Student: What surface does this nanobody cover on its target, riboflavin synthase from Halogeometricum pallidum?
Target: MYKRQVQGHVDTTATVTGIERVGDDWFFEFDLPESIAKYVVQKGSVCLDGISLTVADRRENDFSVAVVPTTYEVTTLSEKSAGDPVHVEVDVVAKYVENMVSGYADALAR
Starting nanobody: DVQLQESGGGLVQAGGSLRLSCAASGSIDSFSIVGWWRQAPGKEREFVARISSAGDTYLADSVKGRFTISIDSAENTLALQMNRLKPEDTAVYYCFAFRRRTYWGQGTQVTVSS

The two are predicted to dock like this:
């Protein structure tokens, strides 16, 4: 496992669990590594193999993105298959907001 | 193993309406995307409409403004409301669900007569 010493700081690796074209768009599904699960939110931003994408769906153990045809065609996403890895980077703002909310929730539970 | 079962197809006159339903053996909300495709005789299957678990909808240009797609979580069903039907809408309509792999229903016939 590569440490995040390469350009752009990789948070973790996720695995493609499904790919399907529905209408014009390509839908990619990925497992959701526990280490980043808190930072991957529906309609949020995630960076996959250096490609900034919007989270279309976020479930307990997986997430998906919708990829427009032009992005699919000009990126490495067109070369992916189920079982393939991707490097995941999550939004730094999401990490800060999560930290704030967790502290607040703990205070309320007391 | 997911099973999808369509209902609501039939014969209708041009300008009329039909409502298709799709029941899933598992939770319909568990899929990344669900939707409808249709296939007219001698043609390839074509996309009609999709809806995500977040409620985001997208419809093919040929049906925009006439068709509406929705999920009823309480009934665990996917619906397609088809208004102002045209003879060109005649096809077998397939329920479609995607999570990790693709699941298809067996199809329901919609026939629009002039």
């Amino acid at each position: 496992m590569y440490k995040r010493q390469v350009q752009g700081h990789v948070d973790t690796t996720a695995t493609v669990t499904g790919i399907e074209r529905v209408g014009d768009d390509w839908f990619f599904e990925f497992d959701l590594p526990e280490s980043i699960a808190k930072y991957v939110v529906q309609k949020g931003s995630v960076c996959l193999d250096g490609i900034s994408l919007t989270v279309a769906d976020r479930r307990e153990n997986d997430f998906s993105v919708a990829v427009v045809p032009t992005t699919y065609e000009v990126t490495t996403l067109s070369e992916k298959s189920a079982g393939d890895p991707v490097h995941v980077e999550v939004d730094v703002v999401a990490k800060y907001v999560e930290n704030m909310v967790s502290g607040y929730a703990d205070a309320l539970a007391r | 193993d997911v099973q999808l079962q369509e209902s609501g197809g039939g014969l209708v006159q041009a300008g009329g309406s039909l409502r298709l339903s799709c029941a899933a053996s598992g939770s319909i909300d568990s899929f990344s995307i669900v939707g409808w495709w249709r296939q007219a005789p001698g043609k390839e299957r074509e996309f009609v409409a999709r809806i995500s678990s977040a409620g985001d909808t997208y419809l093919a240009d040929s049906v925009k403004g006439r068709f509406t797609i929705s999920i009823d979580s309480a009934e665990n069903t996917l619906a397609l409301q088809m208004n102002r039907l045209k003879p060109e809408d005649t096809a077998v309509y397939y329920c479609f669900a995607f999570r990790r792999r693709t699941y298809w229903g067996q199809g329901t016939q919609v026939t629009v007569s002039s």

Tutor: It covers several strands and adjoining loops, where the target's hydrophobic Val22 and Phe27 lie among charged residues such as Glu29, Lys43, Arg59 and Asp62. Numbering is sequential along each chain, without an antibody scheme. All structures and outcomes here are predictions, not measurements.

Student: The first trial combines I33F, S53R and R99I. What happens?

Tutor: It ranks far lower than the parent sequence, our best design so far, and has no reliable pose. In the parent, binder Ile33 packs against target Val22 and Phe27, Ser53 hydrogen-bonds to target Asp57 and Arg59, and Arg99 forms a salt bridge with target Asp62. Crowding, repulsion or the missing bridge could each be responsible.

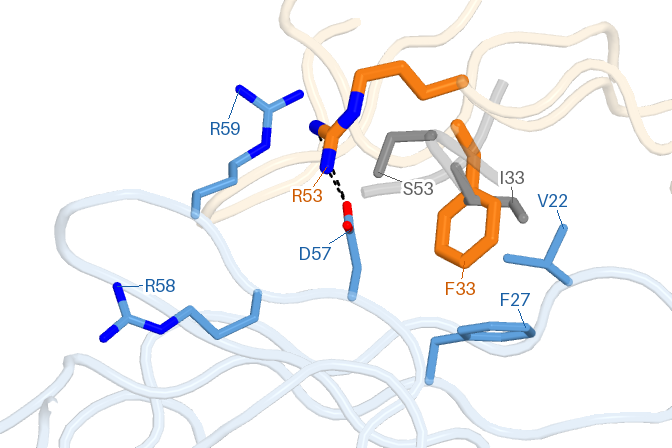
S53R and I33F near target Val22, Phe27, Asp57 and Arg59, with old side chains gray, new ones orange and target residues blue. Dashes in these pictures mark polar contacts in a single prediction; the text follows the consensus of the predictions, so the two can differ.

Student: What about R100Y?

Tutor: The predicted effect is negative. Binder Tyr100 keeps the backbone hydrogen bond to target Glu29 and adds packing against Thr17. Losing a positive charge near acidic target residues may outweigh that gain.

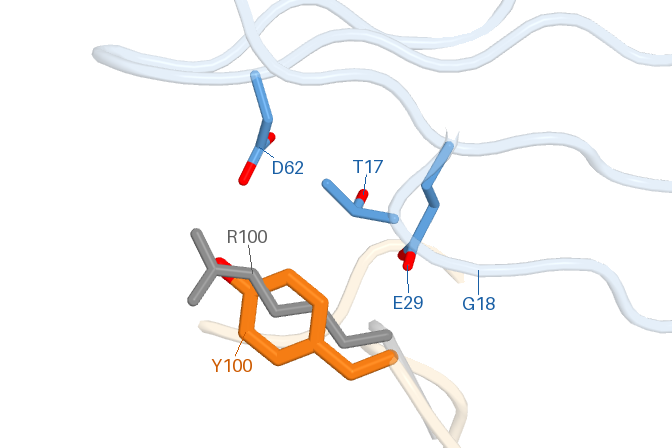
R100Y with target Thr17, Glu29 and Asp62.

Student: And A54Y, in CDR2?

Tutor: It ranks about level, so the parent stays. Like alanine, binder Tyr54 touches target Gln42, and it also reaches Asp57 and hydrogen-bonds to the Arg58 backbone. Other contacts shift too, but more contacts need not mean a better design.

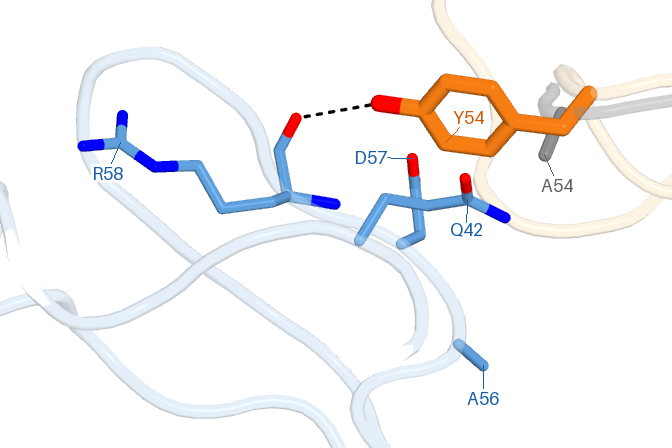
A54Y with target Gln42, Asp57 and Arg58.

Student: How do I33L, R100H and T102S fare together?

Tutor: They underperform badly in silico, leaving the binding mode uncertain. The original residues pack against target Val22 and Phe27 and hydrogen-bond to Glu29 and Glu20. The mutations look mild, but this trial cannot separate their effects.

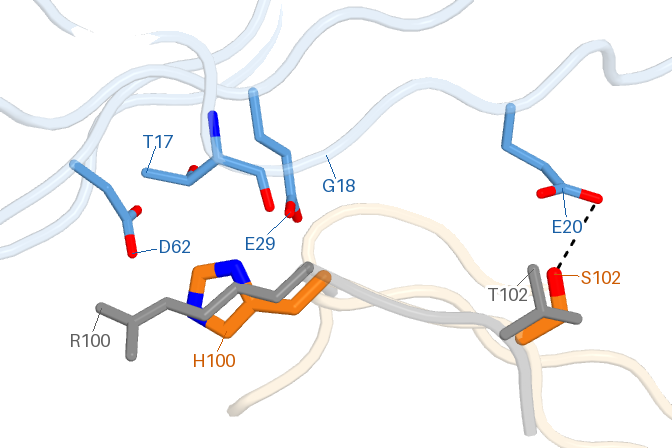
R100H and T102S near target Glu20, Glu29 and Asp62.

Student: What does D29L do?

Tutor: Predicted binding is essentially unchanged, and it is not kept. Binder Asp29 makes a backbone hydrogen bond with target Arg59, which leucine only grazes. That bond seems dispensable.

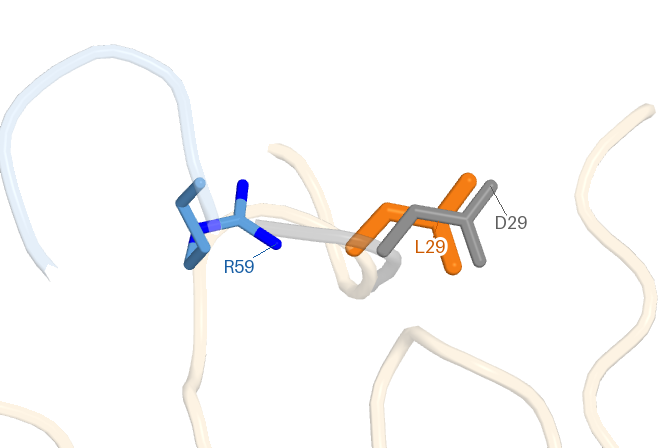
D29L beside target Arg59.

Student: And F98L, in CDR3?

Tutor: It is expected to reduce affinity sharply, and no dependable pose emerges. Binder Phe98 lies across target Gly18, Ile19, Glu20 and Glu29. Glycine leaves the strand exposed, which probably suits a flat ring better than a smaller, branched leucine.

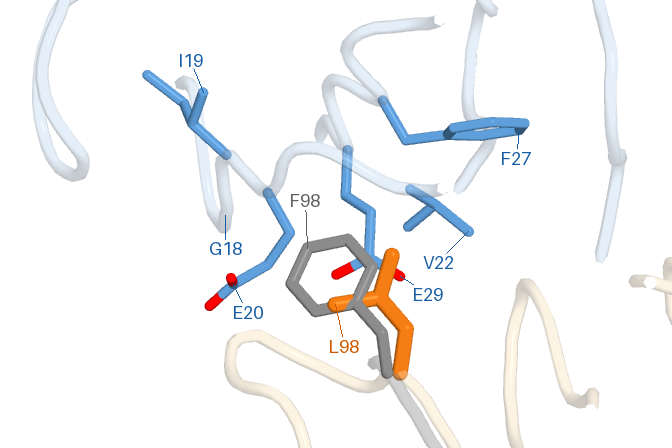
F98L with target Gly18, Ile19, Glu20 and Glu29.

Student: What comes of D29S, I33V and Y58N?

Tutor: This combination ranks higher and becomes the parent sequence. Binder Ser29 keeps the backbone bond to target Arg59, and Val33 still packs against Val22 and Phe27. Asn58 loses tyrosine's hydrogen bond to target Asp24.

Elsewhere, binder Phe31 gains a backbone bond to target Arg59, and Arg100 a salt bridge with target Asp62, while binder Arg50 loses some contact with target Val22 and Asp25. Both gains also appear with the neutral A54Y, so they hardly explain the improvement, and no single mutation can take credit.

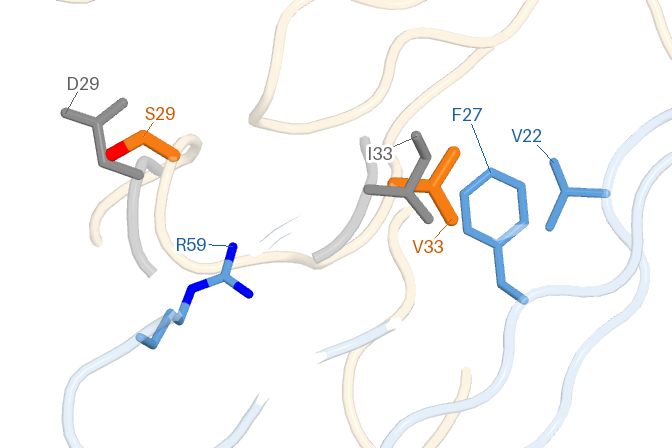
I33V and D29S with target Val22, Phe27 and Arg59.

Student: On that parent, what about S32L, F96L and F98H?

Tutor: The predicted effect is strongly negative, with no trustworthy pose. Binder Ser32 normally hydrogen-bonds to target Glu29, Phe96 rests against target Val22, and Phe98 covers its strand patch, now including target Phe27. Given F98L, I suspect position 98, though the others may contribute.

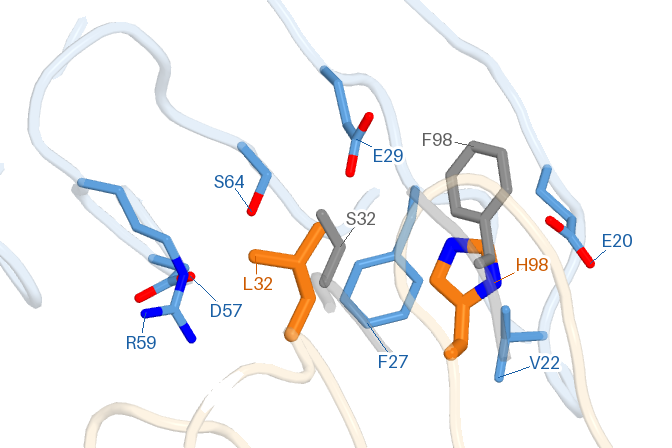
F98H and S32L near target Glu20, Phe27, Glu29 and Arg59.

Student: What happens with R100G?

Tutor: It is predicted to bind much worse and cannot be placed confidently. In this parent, binder Arg100 packs against target Thr17, bonds through its backbone to Glu29 and pairs with Asp62. Glycine removes the side chain and may loosen the loop. Like tyrosine, it lacks the charge, suggesting that arginine suits this acidic neighborhood.

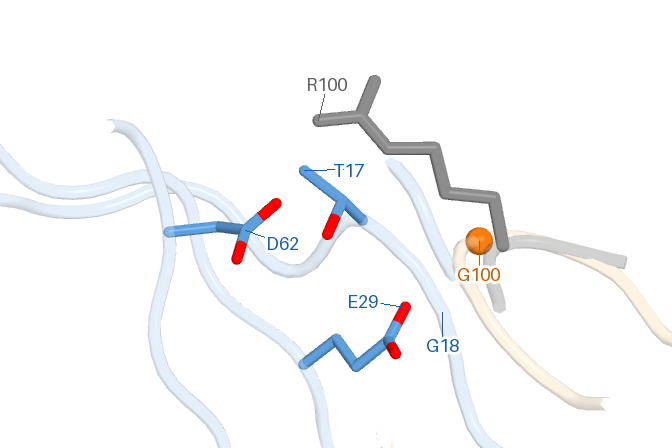
R100G with target Thr17, Glu29 and Asp62.

Student: And S32D?

Tutor: That ranks far lower, without a convincing pose. It replaces the binder hydroxyl that bonds to target Glu29 with a carboxylate, so repulsion is a plausible cause.

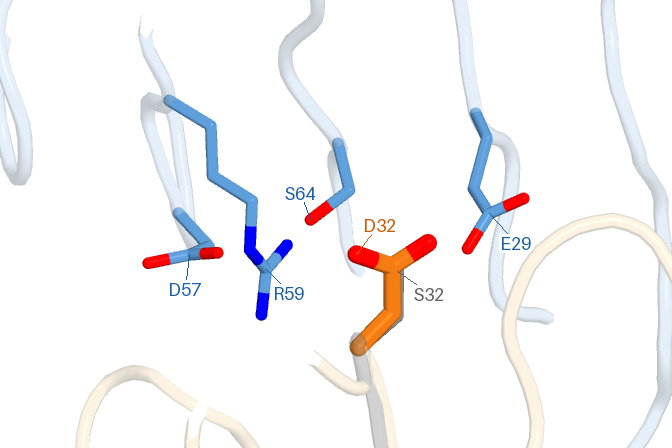
S32D laid onto the parent's pose, near target Glu29, Asp57 and Arg59.

Student: How does V33W do?

Tutor: A large loss of affinity is expected, and the pose becomes unreliable. Binder Val33 sits against target Val22 and Phe27, as isoleucine does in the starting design. Tryptophan is probably too bulky for that space.

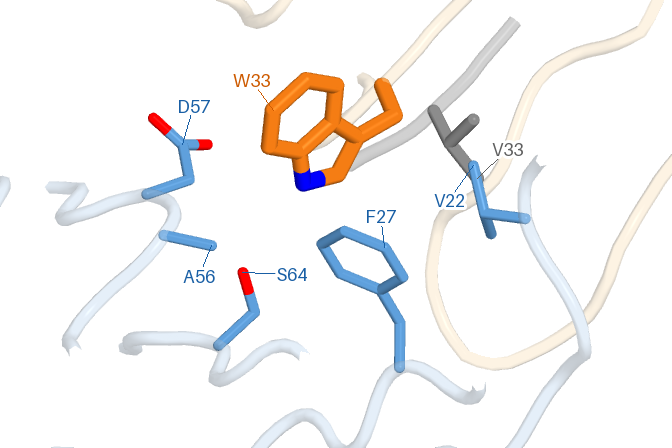
V33W with target Val22 and Phe27.

Student: What about S32R?

Tutor: It underperforms heavily in silico, with no well-defined complex. Arginine might seem a natural replacement for serine opposite target Glu29, but target Arg59 is also close. This mixed surroundings may suit neither charge.

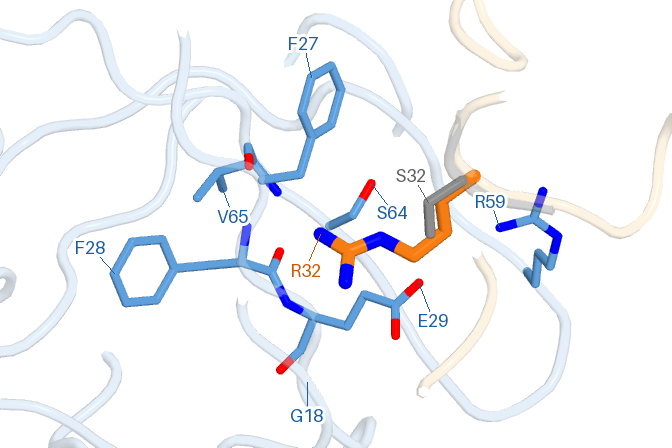
S32R laid onto the parent's pose, near target Phe27, Glu29 and Arg59.

Student: And S32F?

Tutor: The predicted effect is neutral, and serine stays. Binder Phe32 trades the hydrogen bond for packing against target Glu29, Asp57, Arg59, Asp62, Phe63 and Ser64. Binder Arg50 regains a bond to the target Val22 backbone, while Arg100 loses its salt bridge. Since a ring fits, charge explains the Asp32 and Arg32 results better than size does.

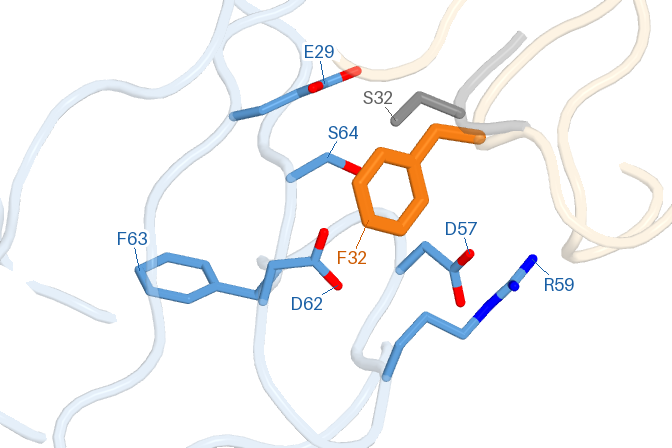
S32F with target Glu29, Asp57, Arg59, Asp62, Phe63 and Ser64.

Student: What do F31L, R99Y and T102A give?

Tutor: Together they rank much lower. Binder Leu31 loses the backbone bond to target Arg59. Tyr99 avoids arginine's like-charge approach to Arg59 and packs against it and target Glu29, but the salt bridge with Asp62 becomes a hydrogen bond. Position 102 has little contact with target Glu20 either way. The bridge may matter, though no trial isolates it.

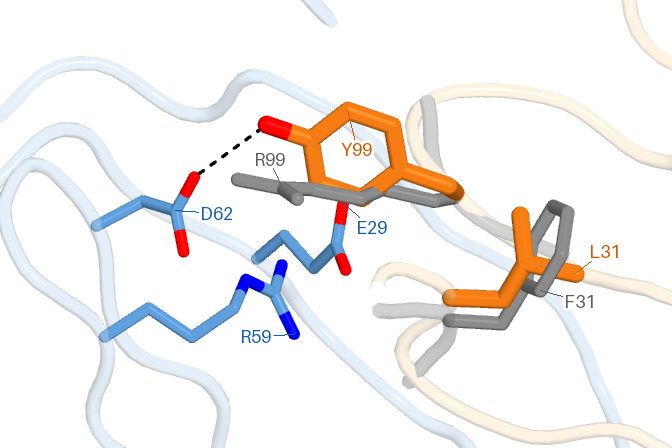
R99Y and F31L with target Glu29, Arg59 and Asp62.

Student: What about A54D?

Tutor: It is expected to enhance affinity and is carried forward. Binder Asp54, like alanine, only brushes target Gln42 and Ala56. Binder Ser32 gains a hydrogen bond to target Arg59, and Asn58 one to the target Asp24 backbone, while binder Phe31 loses its bond to Arg59 and Asp56 its salt bridge with target Lys43. A negative charge near Lys43 may help where neutral tyrosine does not, but the direct contacts don't establish that.

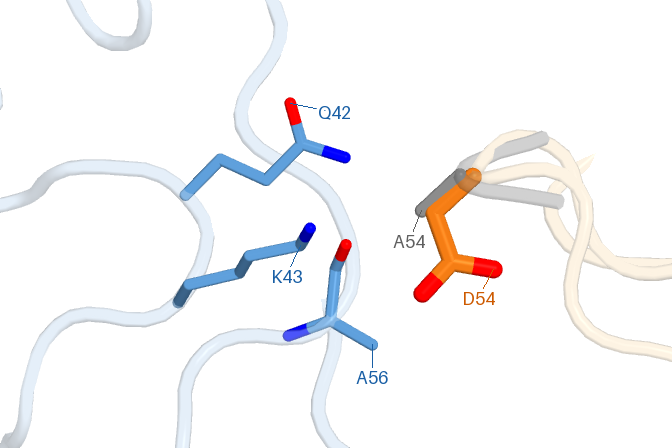
A54D with target Gln42, Lys43 and Ala56.

Student: And F96M?

Tutor: It outperforms the parent sequence in silico and replaces it. Binder Phe96 touches target Glu20 and Val22, whereas Met96 keeps only Val22. Binder Asp54 now packs against target Lys43 and forms a salt bridge with it. Flexible methionine may let the nanobody settle differently.

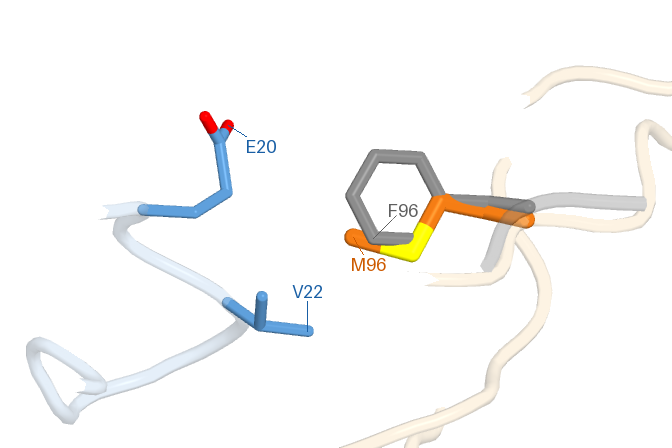
F96M with target Glu20 and Val22.

Student: Which design is best overall?

Tutor: This one, carrying D29S, I33V, A54D, Y58N and F96M. It is predicted to bind far better than the start, with a confidently modelled interface.
Final nanobody: DVQLQESGGGLVQAGGSLRLSCAASGSISSFSVVGWWRQAPGKEREFVARISSDGDTNLADSVKGRFTISIDSAENTLALQMNRLKPEDTAVYYCMAFRRRTYWGQGTQVTVSS

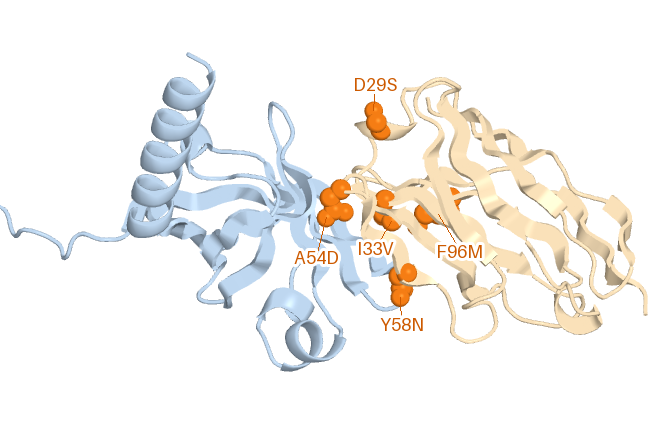
The final complex, with the target pale blue, the binder pale orange and side chains that differ from the start as orange spheres.

Student: So what does this target want from a binder?

Tutor: The predictions favor hydrophobic cover for target Val22 and Phe27, with a compact residue such as valine at binder position 33, methionine at 96, and phenylalanine at 98 lying across the neighboring strand. Binder Phe47 and Arg50 also pack there, though neither is varied.

Around that patch, they favor matched polar partners: binder Arg100 bonding through its backbone to target Glu29, Asp54 facing target Lys43, and an uncharged residue at 32. The final model also pairs binder Arg50 with target Asp25, Ser53 with Asp57, Asn58 with Asp24, Arg99 with Asp62 and Thr102 with Glu20, although their individual worth is untested. Binder position 29 appears tolerant.

They disfavor aspartate or arginine at 32, tryptophan at 33, leucine at 98, and tyrosine or glycine at 100.